# Editing a nanobody against ribosomal protein uS8

Target, small ribosomal subunit protein uS8: MSLQSTDPIADLLTRIRNAAMVGKTEVRVPISKLKKVVAEQLKKNGYLADVKVEDGKPRGTLVITINEAGKNATFTELTRMSKPGRRMYVSASDIPRVKSGRGIVLVSTSKGVMTGYEAVKQRLGGEVLLKIY

Starting nanobody (VHH): QVQLVETGGGSVQAGDSLTLSCAASERLSRDTIVGWYRQVPGKEREPVAALALANGETNYADSVEGRFTISRDNAKNTMYLRMSSLKPEDTAVYYCAATVYSYGSGRTQYWGQGTQVTVSS

Modelled complex:
Amino acid sequence: MSLQSTDPIADLLTRIRNAAMVGKTEVRVPISKLKKVVAEQLKKNGYLADVKVEDGKPRGTLVITINEAGKNATFTELTRMSKPGRRMYVSASDIPRVKSGRGIVLVSTSKGVMTGYEAVKQRLGGEVLLKIY
Amino acid sequence: QVQLVETGGGSVQAGDSLTLSCAASERLSRDTIVGWYRQVPGKEREPVAALALANGETNYADSVEGRFTISRDNAKNTMYLRMSSLKPEDTAVYYCAATVYSYGSGRTQYWGQGTQVTVSS
């Protein structure tokens, strides 16, 4: 409550890692537009089981289900790439590849948050937000 | 590099309390999640508790929630696991781990040597 996050995405990833570390399947964070979009992209790409919004005062809650009960999280690593004070902006040709075979990066582009693969297809650069595999 | 040393293990009776300590050889970055794990011979190491240094958030395995508390003392680079209402099934070797999540790189995990906790009926 006295802490102001200087990196809301890093905070989101920390909460996911912390819960997953002990087998908790649910994470609840104060909603923000960017957190919601990132979580939805992770769900779309198979790394989260569900993403919901619960209304509330003074603002809603982003409710993330990491994996179904009794199953393991589907990711091995979840890495924050860009950081405050040294943002990682790249051209489409310089978007990092993930060599694990099924990993992704998320990139914030002028057309929204998308996977690195999709950004390359659209020839869009942007800020590399995270890597997951 | 980072060395973790667990202390405080021992033999106690069911219902007793015990506090484990994990001293780190150097200051852990805020990007670290510290955890306690335990292992019964012949079984996989299982997570017990996690504490994120960046925001102080704690999470616990269902089997220990309400009985165990993870905490830290920043001045001493020391993490604790306070175990209360101990049961014979809590008998295990307890390991401290620090998982460091750096921007742009993967994670690095450091483990302690483990400390035995034995809970008798």
């Amino acid at each position: 409550m006295s802490l102001q996050s200087t990196d809301p995405i890093a905070d989101l990833l920390t909460r996911i890692r912390n819960a997953a570390m002990v087998g908790k399947t649910e994470v609840r964070v104060p909603i923000s537009k960017l957190k919601k979009v990132v979580a939805e992209q992770l769900k779309k790409n198979g790394y989260l089981a569900d993403v919901k919004v619960e209304d509330g005062k003074p603002r809603g809650t982003l409710v993330i289900t990491i994996n179904e009960a009794g199953k393991n999280a589907t990711f091995t690593e979840l890495t924050r790439m860009s950081k405050p004070g040294r943002r990682m902006y790249v051209s489409a040709s310089d978007i990092p590849r993930v060599k694990s075979g099924r990993g992704i990066v998320l990139v914030s582009t002028s057309k929204g948050v998308m996977t690195g693969y999709e950004a390359v297809k659209q020839r869009l650069g942007g800020e590399v937000l995270l890597k997951i595999y | 590099q980072v060395q973790l040393v667990e202390t405080g293990g021992g033999s106690v009776q069911a219902g007793d309390s015990l506090t484990l300590s994990c001293a780190a050889s150097e200051r852990l970055s805020r990007d670290t999640i510290v955890g306690w794990y335990r292992q019964v011979p012949g079984k996989e190491r299982e997570p017990v508790a996690a504490l994120a240094l960046a925001n102080g958030e704690t999470n616990y395995a269902d089997s220990v929630e309400g009985r165990f508390t993870i905490s830290r003392d920043n001045a001493k680079n020391t993490m604790y696991l306070r175990m209360s209402s101990l049961k014979p099934e809590d008998t295990a070797v307890y390991y401290c781990a620090a998982t460091v999540y750096s921007y742009g790189s993967g994670r690095t995990q450091y483990w302690g040597q483990g400390t035995q906790v034995t809970v008798s009926s």

The site on uS8 comprises a helical stretch from Ala10 to Val22, a strand from Glu77 to Arg80, and loop residues Asp7, Lys24 and Met81 to Lys83. Numbering is sequential along each chain rather than by antibody convention. All structures and binding effects here are computed, not measured. Each design edits the incumbent, the best nanobody so far, and is compared with it; edited residues always belong to the nanobody.

## Design 1: E57D+Y103F

Glu57 in CDR2 forms a salt bridge with target Arg15, while Tyr103 in CDR3 hydrogen-bonds to target Asp7 and rests against Arg80 and Ser82 to Pro84. Together the edits are predicted to diminish binding. Asp57 keeps the bridge, but Phe103 touches only target Met81 and Lys83, and two neighbouring backbone hydrogen bonds to the target strand disappear. The missing hydroxyl may have anchored CDR3.

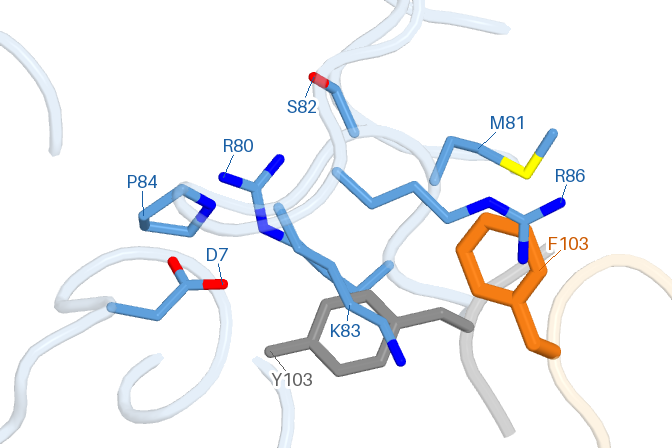
Y103F near target Asp7 and Arg80 to Pro84, with the old side chain gray, the new one orange and target residues blue. These views use one predicted model apiece and draw its polar contacts as dashes; a bond that most other predictions lack is treated as absent in the text.

## Design 2: A50M+N59M

In CDR2, Ala50 lies against target Met21 and Asn59 against target Lys24. With two methionines, predicted binding diminishes. Met50 additionally reaches target Val22, and Met59 trades Lys24 for Asn18, Ala19 and Val22. The bulkier pair may crowd the helix.

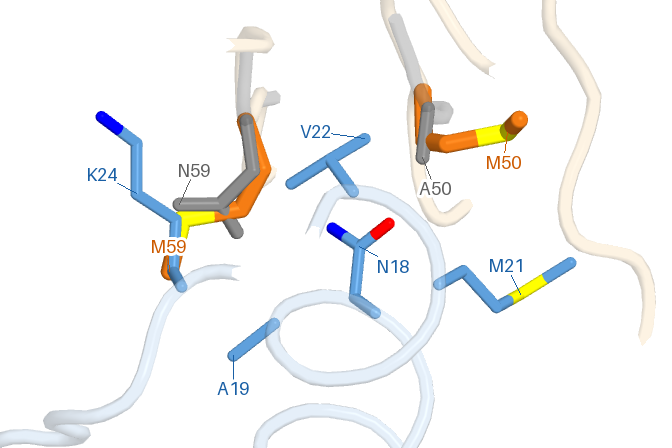
A50M and N59M beside target Asn18, Ala19, Met21, Val22 and Lys24.

## Design 3: A52F+R107K

Ala52 in CDR2 grazes target Thr14 and Asn18; the backbone of Arg107 in CDR3 hydrogen-bonds to target Glu77. This pair is predicted to diminish binding. Phe52 covers target Asp11, Thr14 and Arg15, but Lys107 loses the Glu77 bond and nanobody Asn55 loses its bond to Asp11. The added packing perhaps fails to repay those polar contacts.

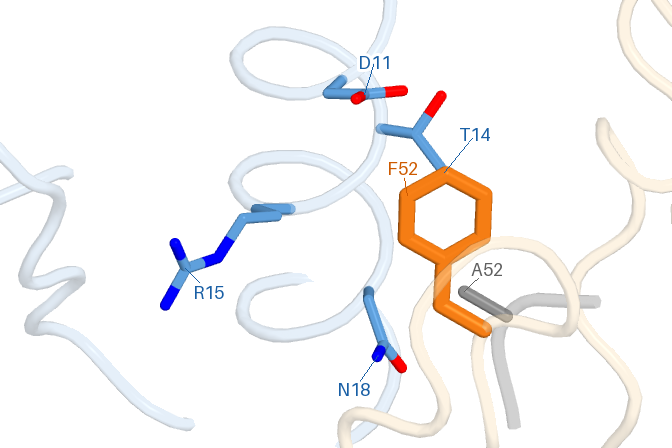
A52F with target Asp11, Thr14, Arg15 and Asn18.

## Design 4: S105P+G106Q

Both CDR3 residues brush target Thr79, and Gly106 also skims Glu77. The edits are predicted to diminish binding sharply, and no reliable complex emerges. Proline restricts the backbone and glutamine lacks glycine's flexibility, so either could distort the loop.

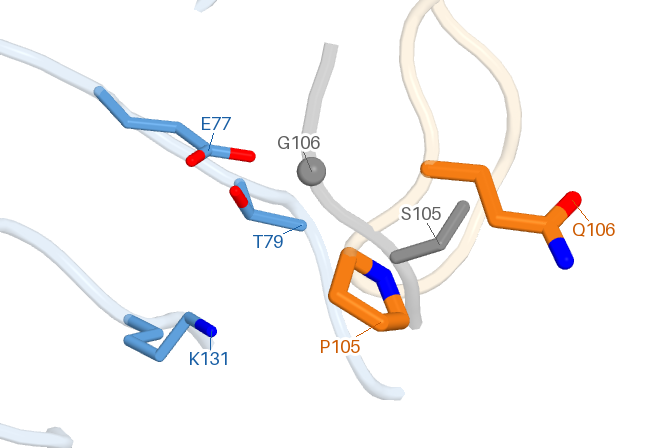
S105P and G106Q near target Glu77, Thr79 and Lys131.

## Design 5: L51F+S105R

Leu51 in CDR2 makes only slight contact with target Asn18, as Ser105 does with target Thr79. The combination is predicted to boost binding and becomes the incumbent. Phe51 and Arg105 remain just as peripheral, so the contacts do not explain the gain.

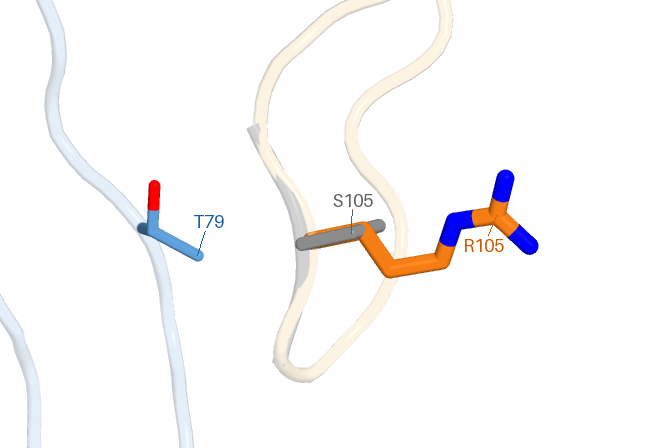
S105R beside target Thr79.

## Design 6: Y101R+Y103H

In CDR3, Tyr101 leans on target Arg17, and Tyr103 links target Asp7 with the region around Ser82. Replacing both greatly diminishes predicted binding, leaving the pose undetermined. Arg101 may repel Arg17, and the shorter histidine may not reach Asp7.

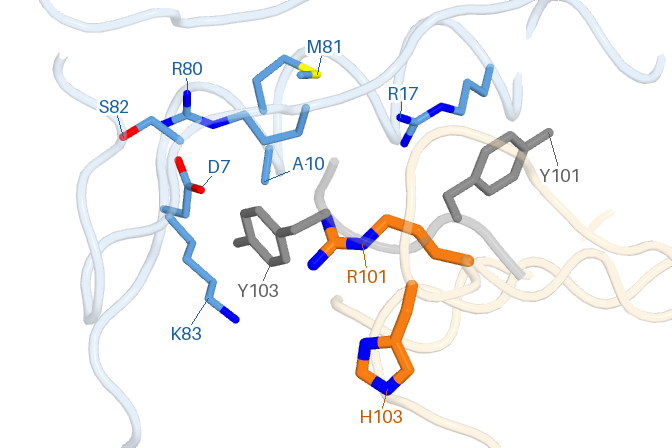
Y101R and Y103H overlaid on the incumbent's pose, near target Asp7, Arg17 and Arg80 to Lys83.

## Design 7: A50S+R105S

Ala50 contacts target Met21, while Arg105, here returned to serine, grazes target Thr79. Binding is predicted to diminish markedly. Yet Ser50 keeps Met21 and hydrogen-bonds to target Asn18, and the Ser105 backbone bonds to Thr79. Burying a hydroxyl may be costly, or Arg105 may matter, but the contacts alone do not account for the loss.

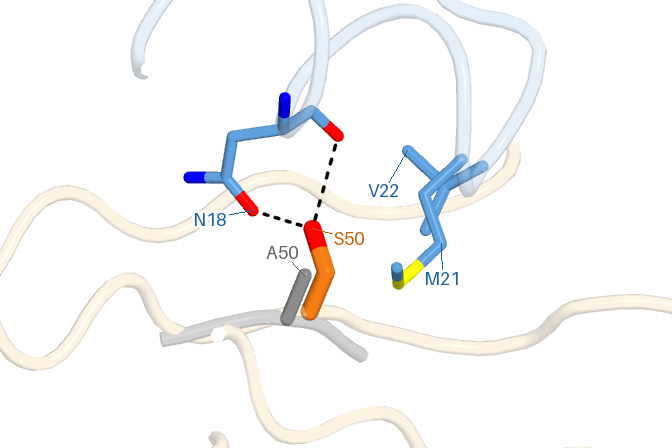
A50S with target Asn18, Met21 and Val22.

## Design 8: E57D+T58I

Glu57 pairs with target Arg15 and bonds through its backbone to target Asn18, which Thr58 scarcely touches. These CDR2 edits are predicted to boost binding, and both are carried forward. Asp57 retains both interactions and adds a hydrogen bond and packing with Asn18; nanobody Asn59 also bonds to Asn18, while Ile58 stays marginal. The shorter acid plausibly fits this polar patch better, though Ile58 may contribute. This casts suspicion on Y103F in design 1.

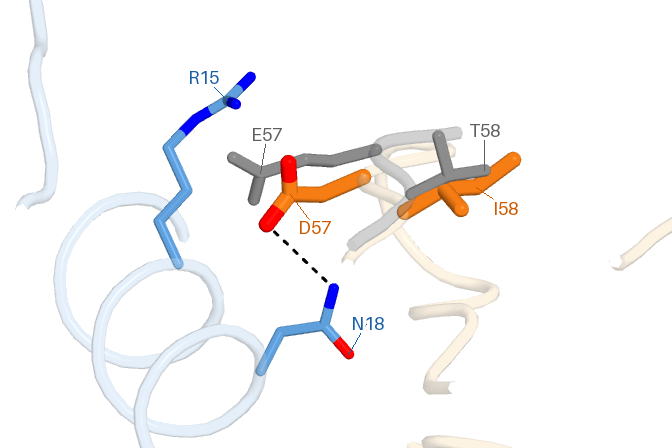
E57D and T58I beside target Arg15 and Asn18.

## Design 9: A50D+D57I

Ala50 sits against target Met21, and Asp57 engages target Arg15 and Asn18. Moving the charge in this way is predicted to diminish binding severely, and no dependable pose is found. Isoleucine cannot form the salt bridge, and a carboxylate probably suits methionine's nonpolar surface poorly.

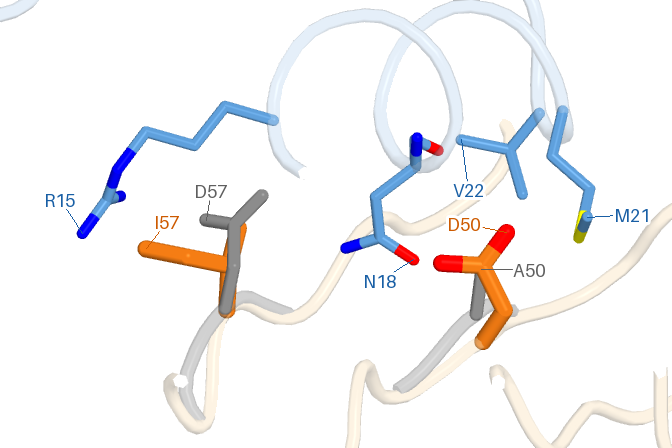
A50D and D57I overlaid on the incumbent's pose, near target Arg15, Asn18, Met21 and Val22.

## Design 10: I33T+N55Y

Ile33 in CDR1 nestles against target Arg17, Asn18 and Met21; Asn55 in CDR2 hydrogen-bonds to target Asp11. Predicted binding diminishes with these edits. Thr33 barely reaches the helix, and Tyr55 lies against target Ser5 and Asp11 without the hydrogen bond. Either loss could be responsible.

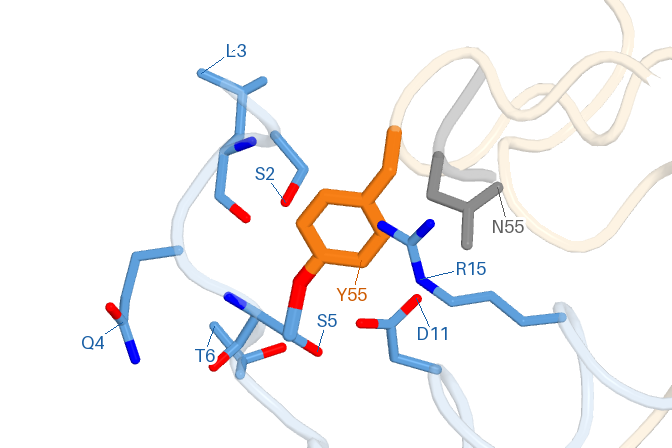
N55Y among target Ser2 to Thr6, Asp11 and Arg15.

## Design 11: Y103H+G106R

Tyr103 contacts target Asp7, Arg80, Ser82 and Lys83, whereas Gly106 only skims the target strand. The result is a predicted diminution of binding. His103 touches just target Met81, and Arg106 finds no lasting partner. Like phenylalanine, histidine lacks the Asp7 bond, again suggesting that tyrosine's hydroxyl positions the ring.

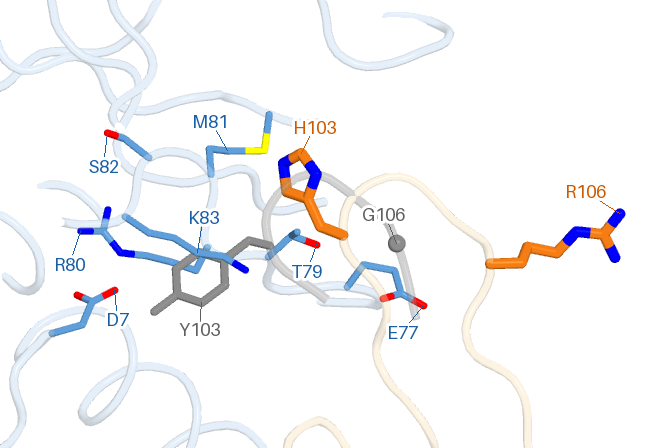
Y103H and G106R near target Asp7, Glu77 and Thr79 to Lys83.

## Design 12: A50G+D57G

These edits remove the Ala50 methyl beside target Met21 and the Asp57 side chain facing target Arg15 and Asn18. They are predicted to diminish binding greatly. Each glycine makes only a backbone hydrogen bond to Asn18, and nanobody Ile33 also leaves Met21. Backbone bonds apparently cannot replace the salt bridge and nonpolar packing.

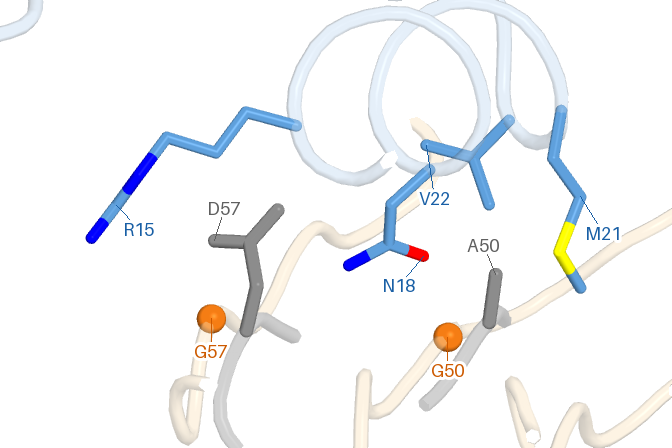
A50G and D57G with target Arg15, Asn18, Met21 and Val22.

## Design 13: S102H+R107S

Ser102 in CDR3 brushes target Thr79 and Arg80. In the incumbent, Arg107 makes a salt bridge, a backbone hydrogen bond and packing contact with target Glu77. A boost in binding is predicted, and this design takes over as incumbent. His102 stays peripheral, Ser107 hardly touches Glu77, and the nanobody's Ala50 backbone gains a bond to target Asn18. The Glu77 bridge seems dispensable, but the source of the gain is unclear.

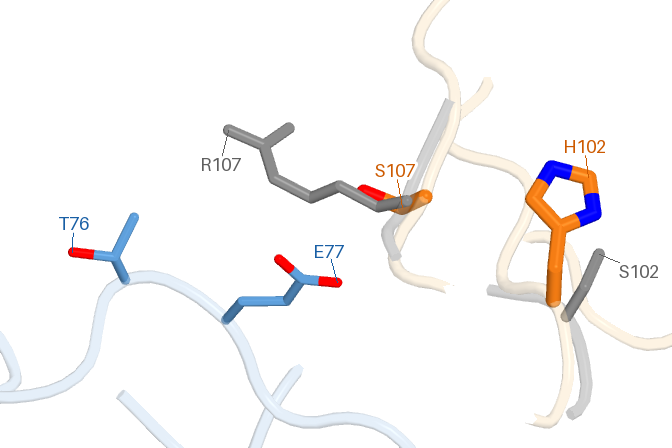
S102H and R107S near target Thr76 and Glu77.

## Design 14: G104V+R105Y

Gly104 shares a backbone-to-backbone hydrogen bond with target Arg80, and Arg105 grazes target Thr79. Predicted binding is essentially unchanged, so the incumbent stays. Val104 keeps that bond, packs against target Met81 and Met88, and adds a backbone bond to Lys131; Tyr105 remains marginal. The new contacts may be worth little, or the edits may offset each other.

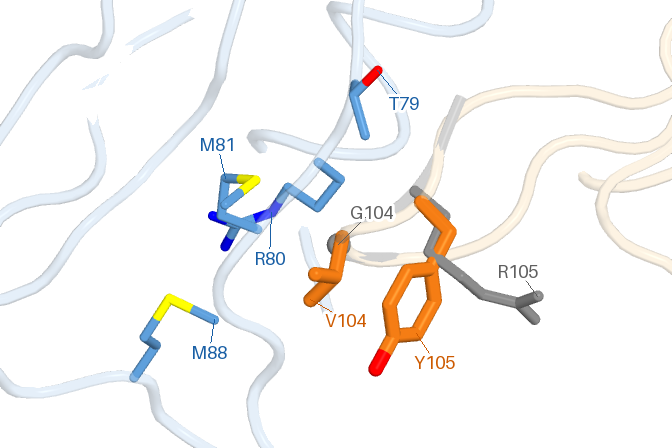
G104V and R105Y beside target Thr79, Arg80, Met81 and Met88.

## Design 15: D57F+Y101G

Asp57 holds target Arg15 and Asn18, while Tyr101 rests on target Arg17. This design is predicted to diminish binding substantially. Phe57 touches the same residues without a salt bridge, and Gly101 has no stable contact. The pose shifts, separating nanobody Ala50 from target Met21 and nanobody Tyr103 from target Arg80 and Ser82. Losing two anchors probably lets the nanobody slide.

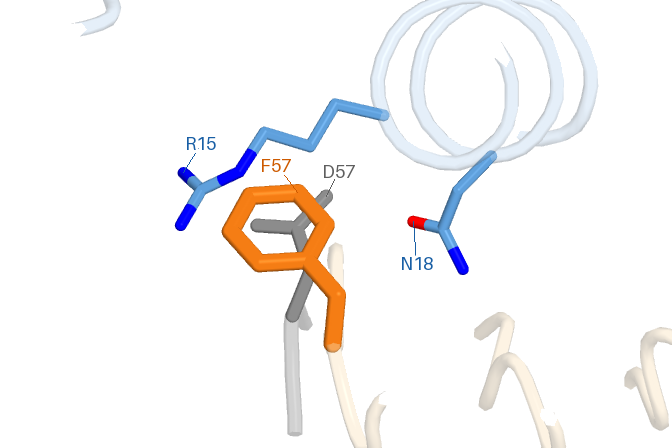
D57F with target Arg15 and Asn18.

## Design 16: I33F+A52T

Ile33 fits against target Arg17, Asn18 and Met21, and Ala52 lightly touches target Thr14 and Asn18. Enlarging both is predicted to diminish binding steeply, with no credible pose. Space beside the helix may be too limited for the ring or the branched threonine.

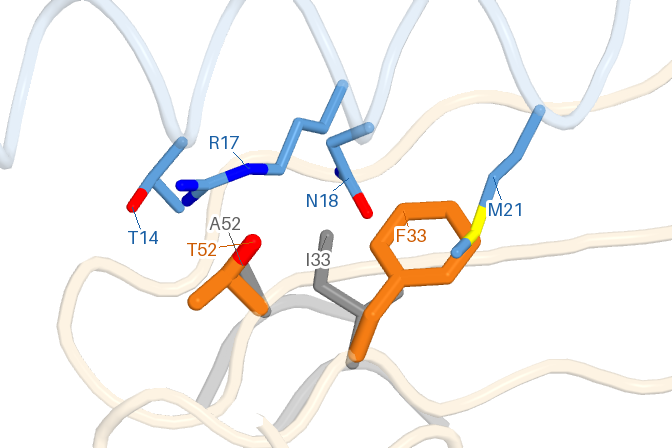
I33F and A52T overlaid on the incumbent's pose, near target Thr14, Arg17, Asn18 and Met21.

## Design 17: F51L+T99S

Phe51, here reverted to leucine, skims target Asn18, and Thr99 in CDR3 packs against target Met21. The pair diminishes predicted binding. Ser99 barely reaches Met21; Leu51 remains marginal, but Asn18 loses its bond to nanobody Ala50 and its packing with Asp57. Threonine's methyl may matter, or Phe51 may support CDR2 indirectly.

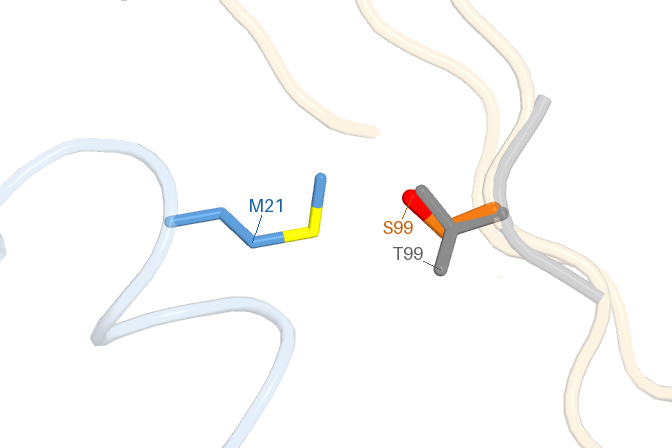
T99S beside target Met21.

## Design 18: A54L+Q109T

Neither Ala54 in CDR2 nor Gln109 in CDR3 touches the target consistently. The edits are predicted to leave binding about the same and are not retained. Leu54 reaches target Leu3, Ala10 and Thr14, and Thr109 stays uninvolved. Nanobody Arg105 gains a backbone bond to target Thr79 while Thr99 loses target Met21, so gains and losses may cancel.

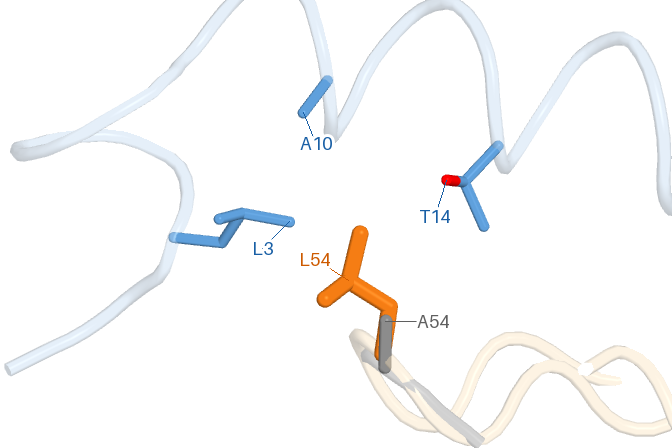
A54L with target Leu3, Ala10 and Thr14.

## The resulting nanobody

Design 13 is the best overall, carrying L51F+E57D+T58I+S102H+S105R+R107S. It is predicted to boost binding greatly over the starting nanobody, and its interface is modelled with confidence.

Final sequence: QVQLVETGGGSVQAGDSLTLSCAASERLSRDTIVGWYRQVPGKEREPVAAFALANGDINYADSVEGRFTISRDNAKNTMYLRMSSLKPEDTAVYYCAATVYHYGRGSTQYWGQGTQVTVSS

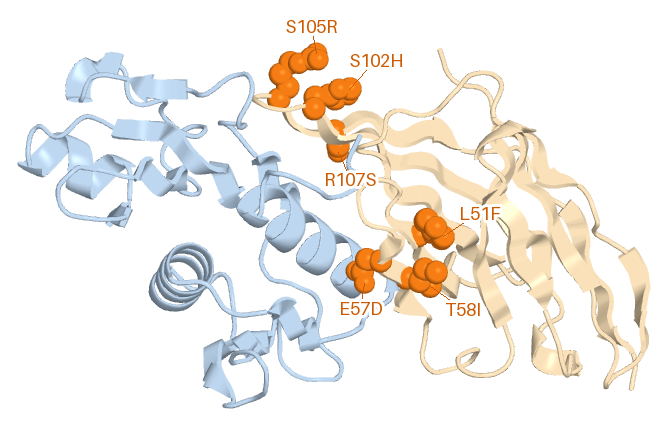
The final complex, with uS8 pale blue, the nanobody pale orange and side chains that differ from the start as orange spheres.

## What uS8 wants from a binder

Because the edits come in pairs, preferences at individual positions are inferences. Along the target helix, the predictions favor an acid at nanobody position 57, probably aspartate, to engage Arg15 and Asn18, and a hydrogen-bonding Asn55 opposite Asp11. Target Met21 suits the compact, largely nonpolar set of Ile33, Pro47, Ala50 and Thr99, and target Arg17 suits the ring of Tyr101.

In CDR3, the predictions favor Tyr103, whose hydroxyl reaches target Asp7 while its ring lies against Arg80, Ser82 and Lys83, together with the backbone bond from position 104 to Arg80. Target Lys24 is held by the Tyr60 backbone and the framework acids Asp62 and Glu65, which remain untested. Phe51, Ile58, His102, Arg105 and Ser107 accompany predicted gains despite little direct contact.

The predictions argue against removing the acid at 57, replacing either CDR3 tyrosine at 101 or 103, resizing Ile33 or Ala50, making position 50 polar, enlarging Ala52, or combining Pro105 with Gln106. Extra packing at positions 54 and 104 brings no net predicted benefit, so preserving the existing anchors appears more valuable than adding contacts at the rim.